Researcher: The target is a gamma-glutamylcyclotransferase AIG2-like domain-containing protein from Microbacterium: MADSGENLVFSYGTLLDADVQRAVFGRALDGDDDVLVGYTIDYIDVPDPRVFELSGKSVHPIIRPTASPLDKVVGKVLTLTDEELEAGDDYELSMYRRASVTLASGRTAWVYISTPEGDLRDSAD

The starting minibinder is: PPTRREAVEIGMRIIERYRKYLSPEVYRRFEAELKELYRTESAKEILRFAIAVYRFIQYMKALQ

A model of the two together, with the target as the first chain:
């Protein structure tokens, strides 16, 4: 492993919030701006009884690939230690899986994805 | 990991920061639920609720 203590994660949602970062990772992160080209954000209905009861809607964001280079997801790359990545997984992996993507910058990073058909790659060998 | 107080404060900041995307009624309901969860739930469960609220708000923001 070339960088076992450095894990790049592309975030487009919750993990961009500094208060969430402190709660999950123990520190705020600046991150580096980046873009995931060829993807779009969509929302799927997922039951969360409390949020649904209080607001009438409960959703989870997903990203999905498209056929268009004009579709983009704007976000940030976070550089996480192994321990921080594990903490992020603890809050994300009930409905998301990590997938490897190449960003507009050329960087390779993890992203948390979820699909209605299950994972694009259940076995990430 | 966050304390129970820290988890509630995160949720409170989220609903206040993004209140323009919430009806007054939904804002009040989220606020009341955060206060109840502080009395009854672990920090982890409170944070999971705050994250679910954040996701709802980001969806509402995307609709505008």
């Amino acid at each position: 492993m070339a960088d076992s203590g450095e894990n790049l994660v592309f975030s487009y949602g919750t993990l961009l919030d500094a208060d969430v970062q402190r709660a999950v990772f123990g520190r705020a992160l600046d991150g580096d701006d980046d873009v995931l080209v060829g993807y779009t954000i969509d929302y799927i209905d997922v039951p969360d009884p409390r949020v649904f009861e209080l607001s009438g809607k409960s959703v989870h964001p997903i990203i999905r690939p498209t056929a268009s280079p004009l579709d983009k997801v704007v976000g940030k790359v976070l550089t996480l230690t192994d321990e921080e990545l594990e903490a992020g997984d603890d809050y994300e992996l009930s409905m998301y899986r990590r997938a490897s993507v190449t960003l507009a910058s050329g960087r390779t990073a993890w992203v948390y994805i979820s699909t209605p058909e299950g994972d694009l790659r259940d076995s990430a060998d | 990991p966050p304390t129970r107080r820290e988890a509630v404060e995160i949720g409170m900041r989220i609903i206040e920061r993004y209140r323009k995307y919430l009806s007054p009624e939904v804002y009040r309901r989220f606020e009341a639920e955060l206060k109840e969860l502080y009395r009854t739930e672990s920090a982890k469960e409170i944070l999971r609720f705050a994250i679910a609220v954040y996701r709802f708000i980001q969806y509402m923001k995307a609709l505008q």

Modeller: All structures and shifts in binding here are computed predictions, not measurements.

Researcher: The first mutant is R17P/F30A/L37V, in helices 1 and 2 of a binder that has no reliable placement on the target. Tighter, looser or the same?

Modeller: Looser, by prediction, so the start remains the incumbent. There are no dependable contacts to explain it, though proline may disrupt helix 1 and the smaller side chains may weaken packing.

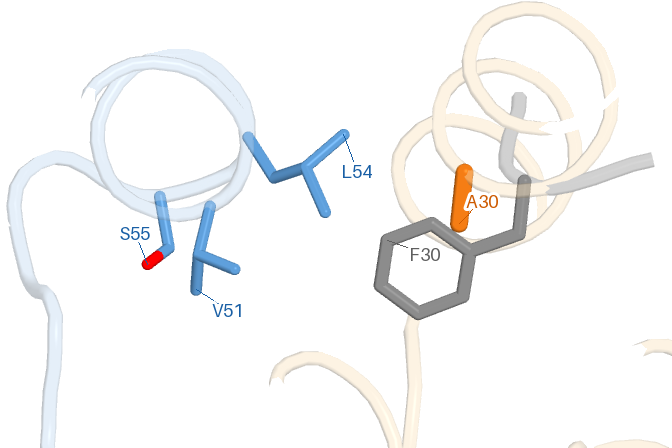
F30A, with the old side chain gray, the new one orange, and target Val51, Leu54 and Ser55 blue. Only one of the repeated predictions is pictured each time, with dashes for its possible hydrogen bonds; the discussion ignores those that don't recur across predictions.

Researcher: Rate F56Y, in helix 3, where the phenylalanine's contacts are unknown.

Modeller: Most likely beneficial, and it becomes the incumbent. The binder now has a credible modelled position, with its Tyr56 against target Ser55 and Lys57. The hydroxyl may suit those polar neighbours.

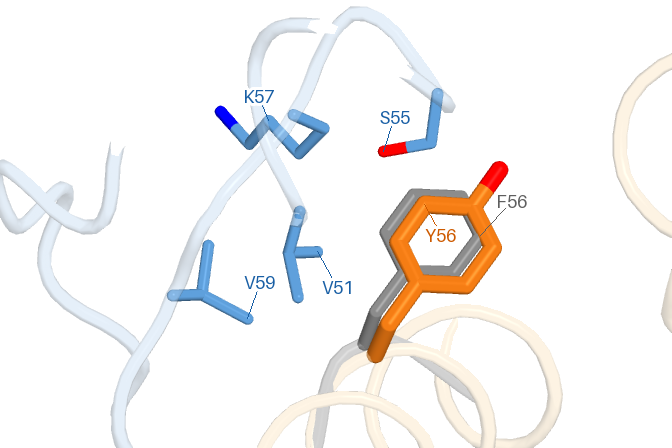
F56Y beside target Val51, Ser55, Lys57 and Val59.

Researcher: Binder Ile10, in helix 1, only grazes target Asp19 and Ala23. Is I10V worth it?

Modeller: Probably, yes. A gain is predicted, and it is kept. Binder Val10 and Arg13 rest against target Asp19, while binder Tyr54 and Gln58 reach target Gly13 and the Tyr12 backbone. A shorter side chain may allow closer seating.

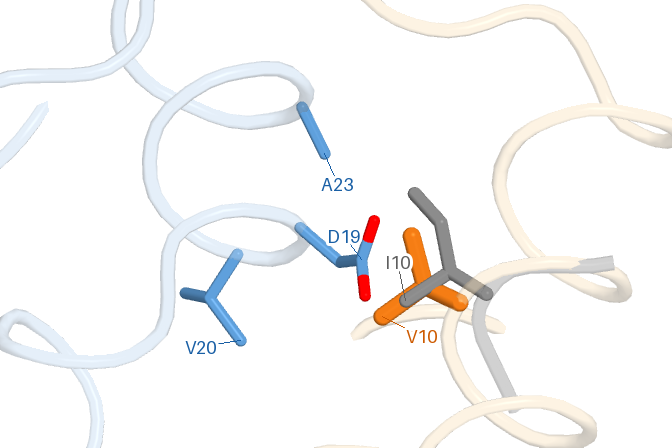
I10V near target Asp19, Val20 and Ala23.

Researcher: Binder Arg17 pairs with target Asp17 and Asp19. In helix 3, Leu47 meets target Ala23 and Tyr91, and Arg55 meets target His60, Pro61 and Glu92. Does R17K/L47M/R55N impair binding?

Modeller: No, predicted binding improves, and all three carry forward. Their partners persist, apart from the salt bridge to target Glu92, and target Arg50 switches from binder Glu33 to Glu45. This mutant alone cannot apportion the credit.

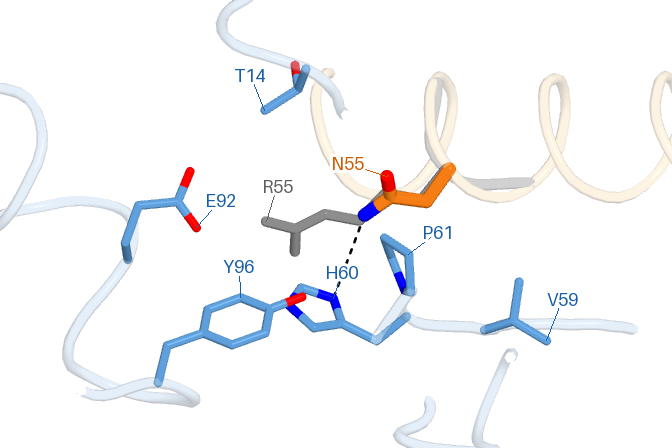
R55N near target His60, Pro61 and Glu92.

Researcher: Binder Pro2, in a loop, touches target Ala23, Arg48 hydrogen-bonds to target Ser94, and Ile51 lies against target Thr14 and Tyr91. Is P2L/R48N/I51T stronger or weaker than the incumbent?

Modeller: Neither; it is predicted about on par and is not adopted. Binder Asn48 loses that hydrogen bond, while Thr51 makes one to target Tyr91, perhaps compensating.

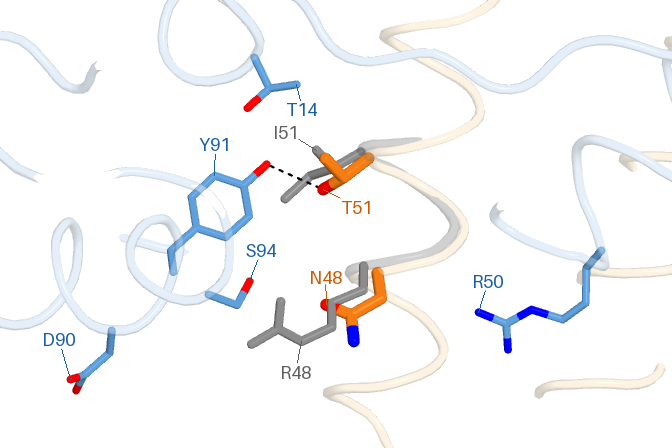
I51T and R48N near target Thr14, Tyr91 and Ser94.

Researcher: Binder Arg13 pairs with target Asp19, Tyr18 hydrogen-bonds to target Asp17, and Leu37 leans on target Arg50. Your verdict on R13N/Y18R/L37W?

Modeller: Much looser, as modelled. Binder Arg18 gains a salt bridge to target Asp17, but binder positions 13, 17 and 45 each lose one, and Trp37 scarcely reaches target Arg50. Disrupted charge pairing may be responsible.

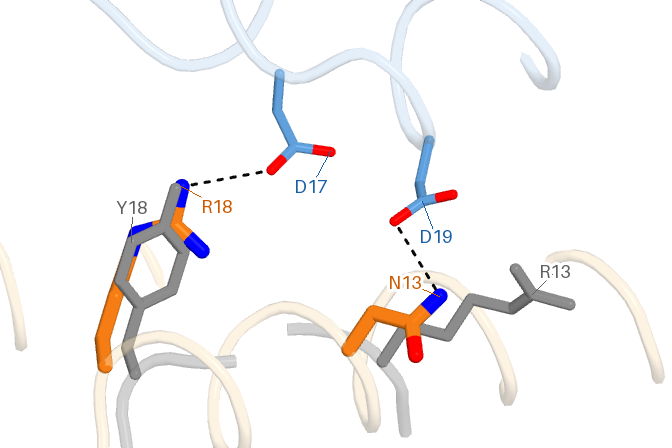
R13N and Y18R beside target Asp17 and Asp19.

Researcher: Rate K17R, where the lysine bridges target Asp17 and Asp19.

Modeller: Neutral, by prediction, so lysine stays. Arginine makes both bridges, although binder Tyr18 loses its hydrogen bond. Either positive side chain seems to serve.

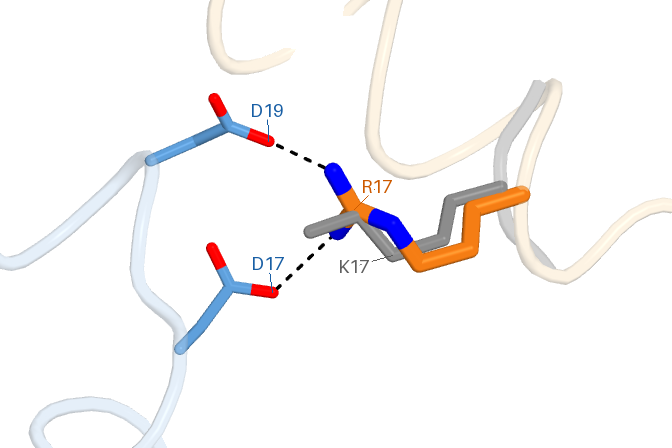
K17R beside target Asp17 and Asp19.

Researcher: Binder Asn55 hydrogen-bonds to target His60 and touches Pro61 next to it. Is N55A worthwhile?

Modeller: Not for binding; little difference is expected, and asparagine stays. Alanine rests on target His60, suggesting that the hydrogen bond is dispensable.

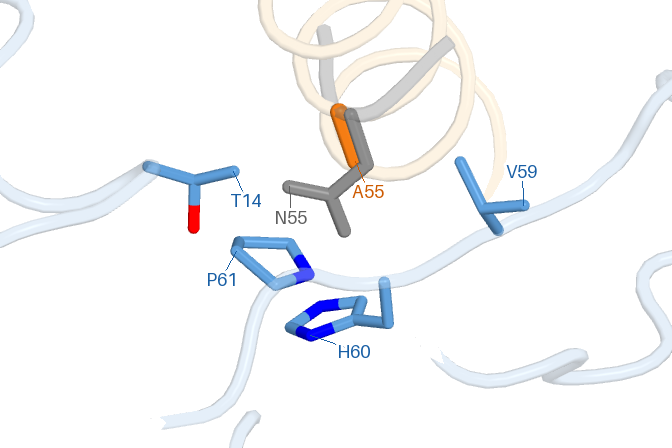
N55A near target His60 and Pro61.

Researcher: Binder Met47 sits against target Ala23 and Tyr91. Does M47L impair binding?

Modeller: Yes, predicted binding falls sharply. Leucine touches the same residues, so the contacts don't explain it. Flexible, unbranched methionine may fit better, which suggests it contributed to the earlier triple change's gain.

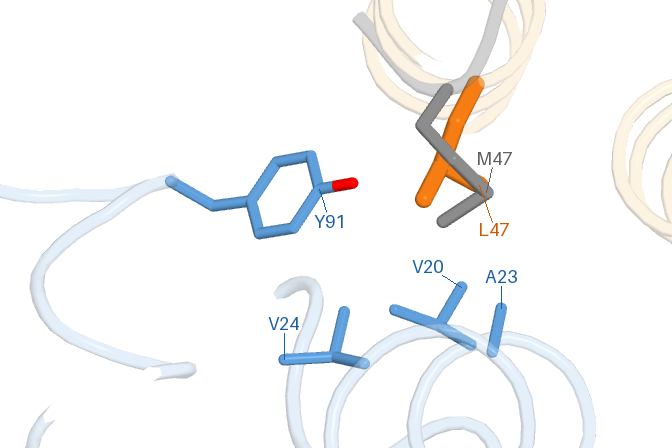
M47L among target Val20, Ala23, Val24 and Tyr91.

Researcher: Binder Tyr56 contacts target Ser55 and Lys57. Is Y56L stronger or weaker?

Modeller: About level in the predictions, so tyrosine stays. Leucine meets target Val51 and Lys57. The hydroxyl is apparently not essential, and nonpolar packing may substitute.

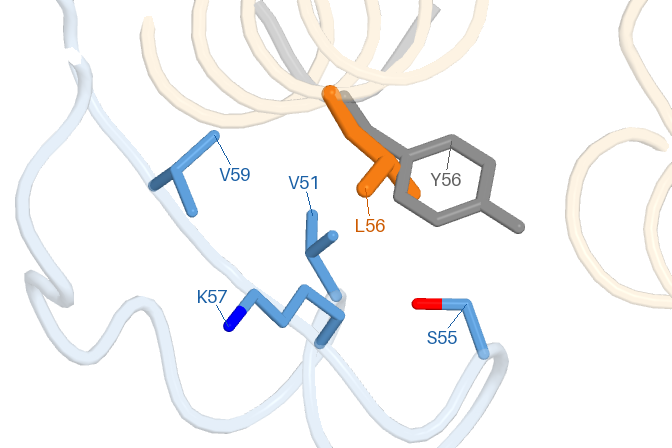
Y56L beside target Val51, Ser55 and Lys57.

Researcher: Give a verdict on K17R/Y18T/Y54L. Binder Lys17 and Tyr18 engage the target's acidic patch, while Tyr54 hydrogen-bonds to the target's Gly13 backbone and covers its Thr14 and Asp17.

Modeller: Tighter, as computed, making this the incumbent. Binder Arg17 keeps both bridges, Thr18 has no lasting contact, and Leu54 still covers target Thr14 and Asp17. Binder Ile51 now reaches target Val20, so shedding two bulky rings may let the helices settle.

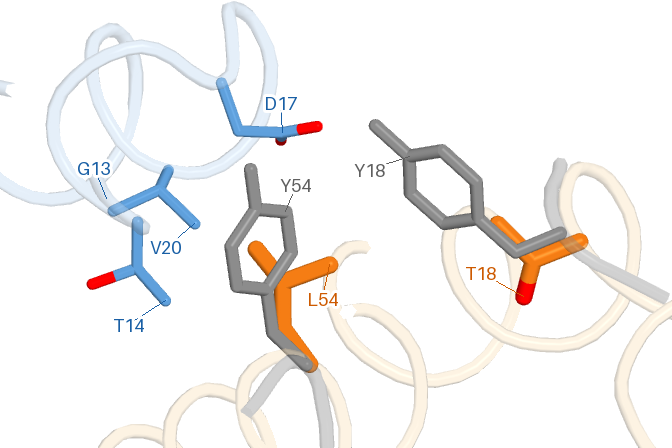
Y54L and Y18T near target Gly13, Thr14, Asp17 and Val20.

Researcher: Binder Phe49, in helix 3, nestles against target Arg50, Val51 and Leu54. Is F49L worth making?

Modeller: Probably not; a large drop is predicted. Leucine only brushes those three, and binder Arg29 and Glu45 lose their polar links to that target helix. The ring probably fills space that leucine cannot.

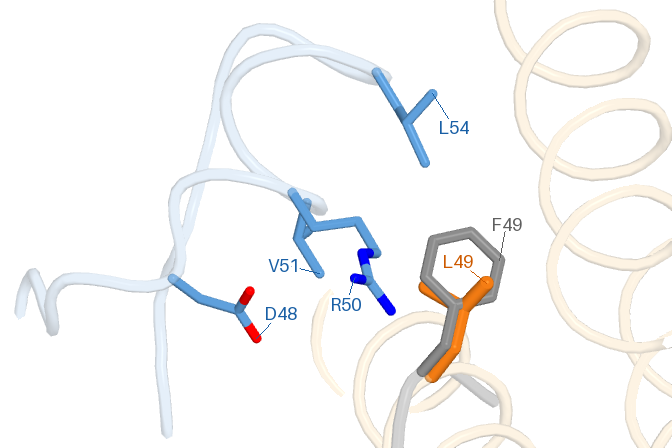
F49L beside target Arg50, Val51 and Leu54.

Researcher: Binder Glu33, in helix 2, lies along target Leu54. Does E33Q impair binding?

Modeller: No, predicted binding is left intact, and the incumbent stands. Glutamine makes the same contact, so the charge seems unnecessary.

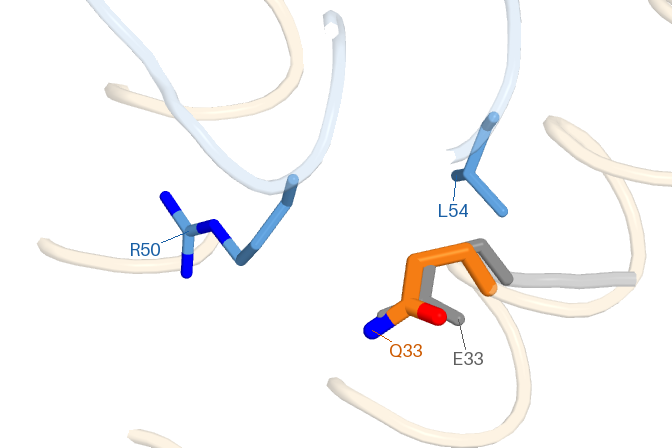
E33Q near target Arg50 and Leu54.

Researcher: Is E33I, replacing that same glutamate, stronger or weaker?

Modeller: Far weaker, by prediction. Isoleucine contacts target Arg50 instead, and binder Val26, Arg29 and Phe30 lose contacts with target Leu54 or Ser55. Branching near the backbone may unseat helix 2, whereas glutamine preserves glutamate's shape.

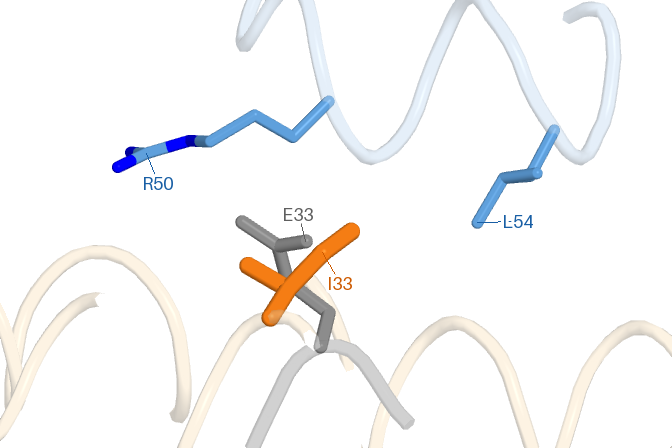
E33I near target Arg50 and Leu54.

Researcher: Binder Arg17 bridges the two target aspartates, Phe49 rests on the helix around target Val51, and Ala52 touches target Asp48. Your verdict on R17K/F49L/A52E?

Modeller: Much looser in the model, and the binder shifts. Its Lys17 keeps the bridges, but Leu49 loses steady contact and Glu52 only skims target Lys57. F49L is costly alone, and repulsion from target Asp48 may add to that.

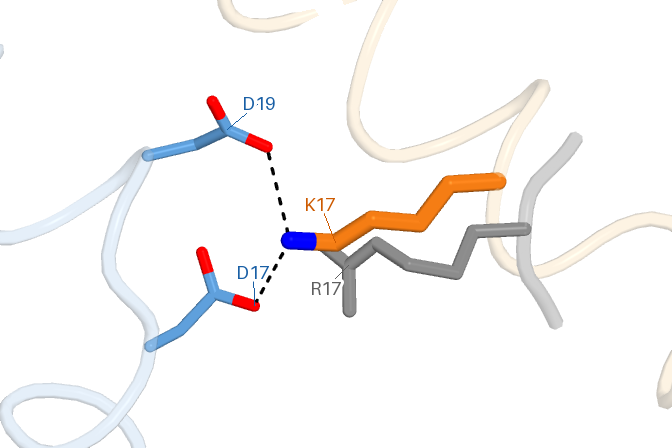
R17K beside target Asp17 and Asp19.

Researcher: Rate M47W/L54Y/Y56W. Binder Met47 meets target Ala23 and Tyr91, binder Leu54 meets target Thr14 and Asp17, and binder Tyr56 meets target Val51, Ser55 and Lys57.

Modeller: Very harmful, the predictions say. Binder Trp47 adds target Val20 and Val24, and Trp56 hydrogen-bonds to target Ser55, but binder Val26, Phe30 and Ile51 lose contacts. The bigger rings may prop neighbouring surfaces apart.

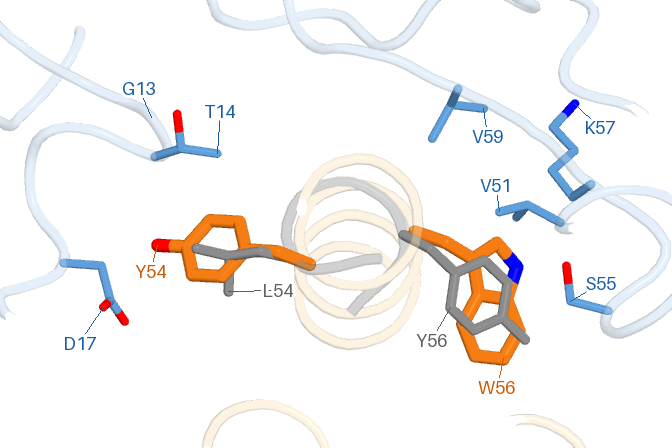
Y56W and L54Y near target Thr14, Asp17, Ser55 and Lys57.

Researcher: Binder Ile14 grazes target Asp17 and Val20, Glu33 touches target Leu54, and the binder's loop residue Ser42 has no regular partner. Is I14F/E33G/S42T worth it?

Modeller: Probably not; binding is predicted to fall steeply. Binder Phe14 gains packing, but Val10 leaves target Asp19, Gly33 hardly reaches target Leu54, and Thr42 stays unengaged. Glycine may destabilize helix 2, though no change is isolated.

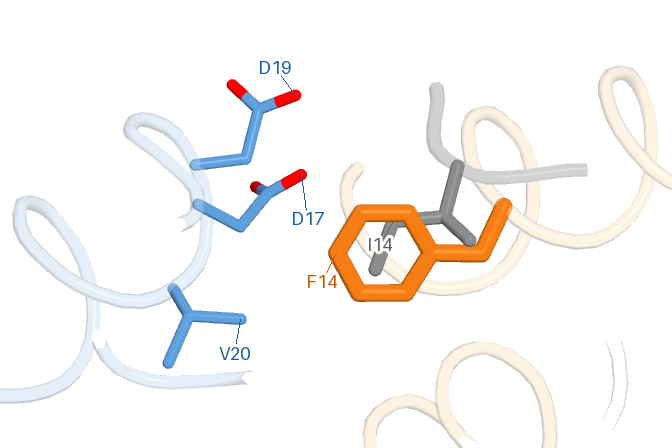
I14F beside target Asp17, Asp19 and Val20.

Researcher: Binder Ile51 fits against target Thr14, Val20 and Tyr91, while binder Leu37 and Ala62 brush target Arg50 and Tyr43, respectively. Does L37D/I51M/A62I impair binding?

Modeller: Yes, severely in the prediction, and the binder can no longer be placed reliably. Aspartate might disturb the binder's own packing, or methionine might fit poorly, but no contacts are available to decide.

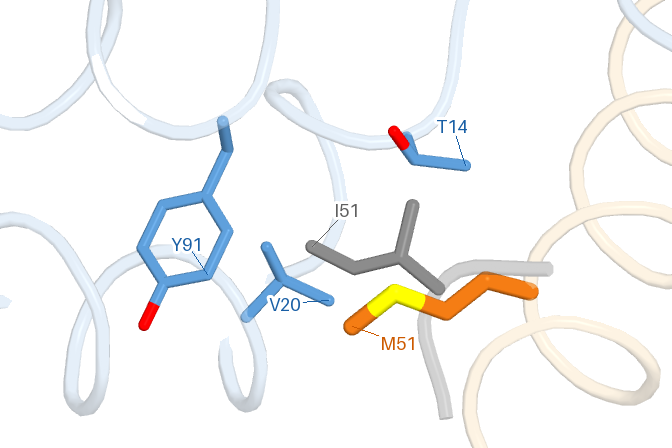
I51M, overlaid on the incumbent's pose, near target Thr14, Val20 and Tyr91.

Researcher: Binder Val10 and Arg13 hold target Asp19, and binder Glu45 pairs with target Arg50. Is V10N/R13Y/E45Q stronger or weaker?

Modeller: Far weaker, as computed, with no trustworthy placement. Removing charges that pair with two separate target patches is a plausible cause, though their shares are unknown.

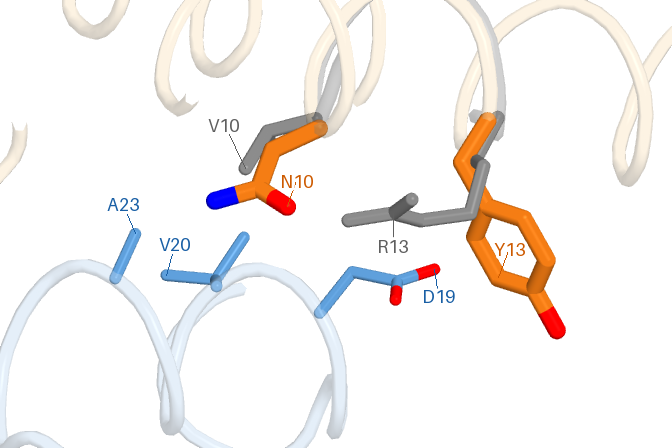
V10N and R13Y, overlaid on the incumbent's pose, near target Asp19, Val20 and Ala23.

Researcher: Which design comes out best overall?

Modeller: The one carrying I10V/Y18T/L47M/Y54L/R55N/F56Y, with a confidently modelled interface and far better predicted binding than the start: PPTRREAVEVGMRIIERTRKYLSPEVYRRFEAELKELYRTESAKEIMRFAIAVLNYIQYMKALQ

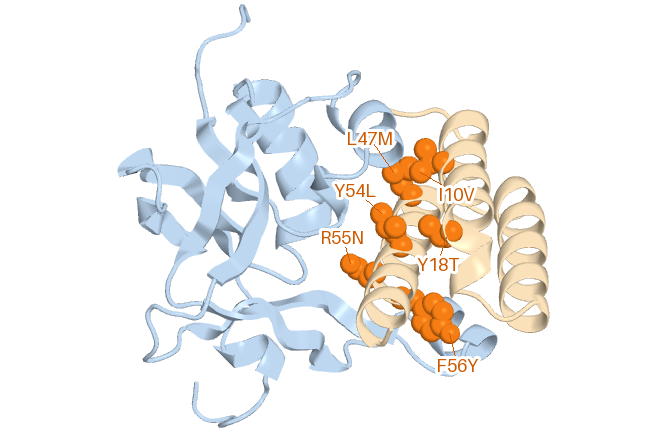
The final complex, with the target pale blue, the binder pale orange and side chains differing from the start as orange spheres.

Researcher: What does this target want from a binder?

Modeller: The predictions favor well-fitted nonpolar side chains on helix 3. The clearest cases are binder Met47 against target Ala23 and Tyr91, and binder Phe49 against target Arg50, Val51 and Leu54. Binder Ile51 and Leu54 cover target Thr14, though their support comes from combined changes. On the binder, valine is preferred to isoleucine at 10, and tyrosine or leucine serves at 56.

They also favor complementary charges: binder Arg13 and either arginine or lysine at 17 facing the target's Asp17 and Asp19 patch, and binder Glu45 facing target Arg50. Helix 2 lies over target Leu54 and Ser55, with glutamate or glutamine suiting binder position 33.

They argue against leucine at binder position 47 or 49, isoleucine at 33, and combinations that strip salt bridges or crowd helix 3 with large rings. Extra contacts at one position can come with losses elsewhere, so judge the fit of the whole interface.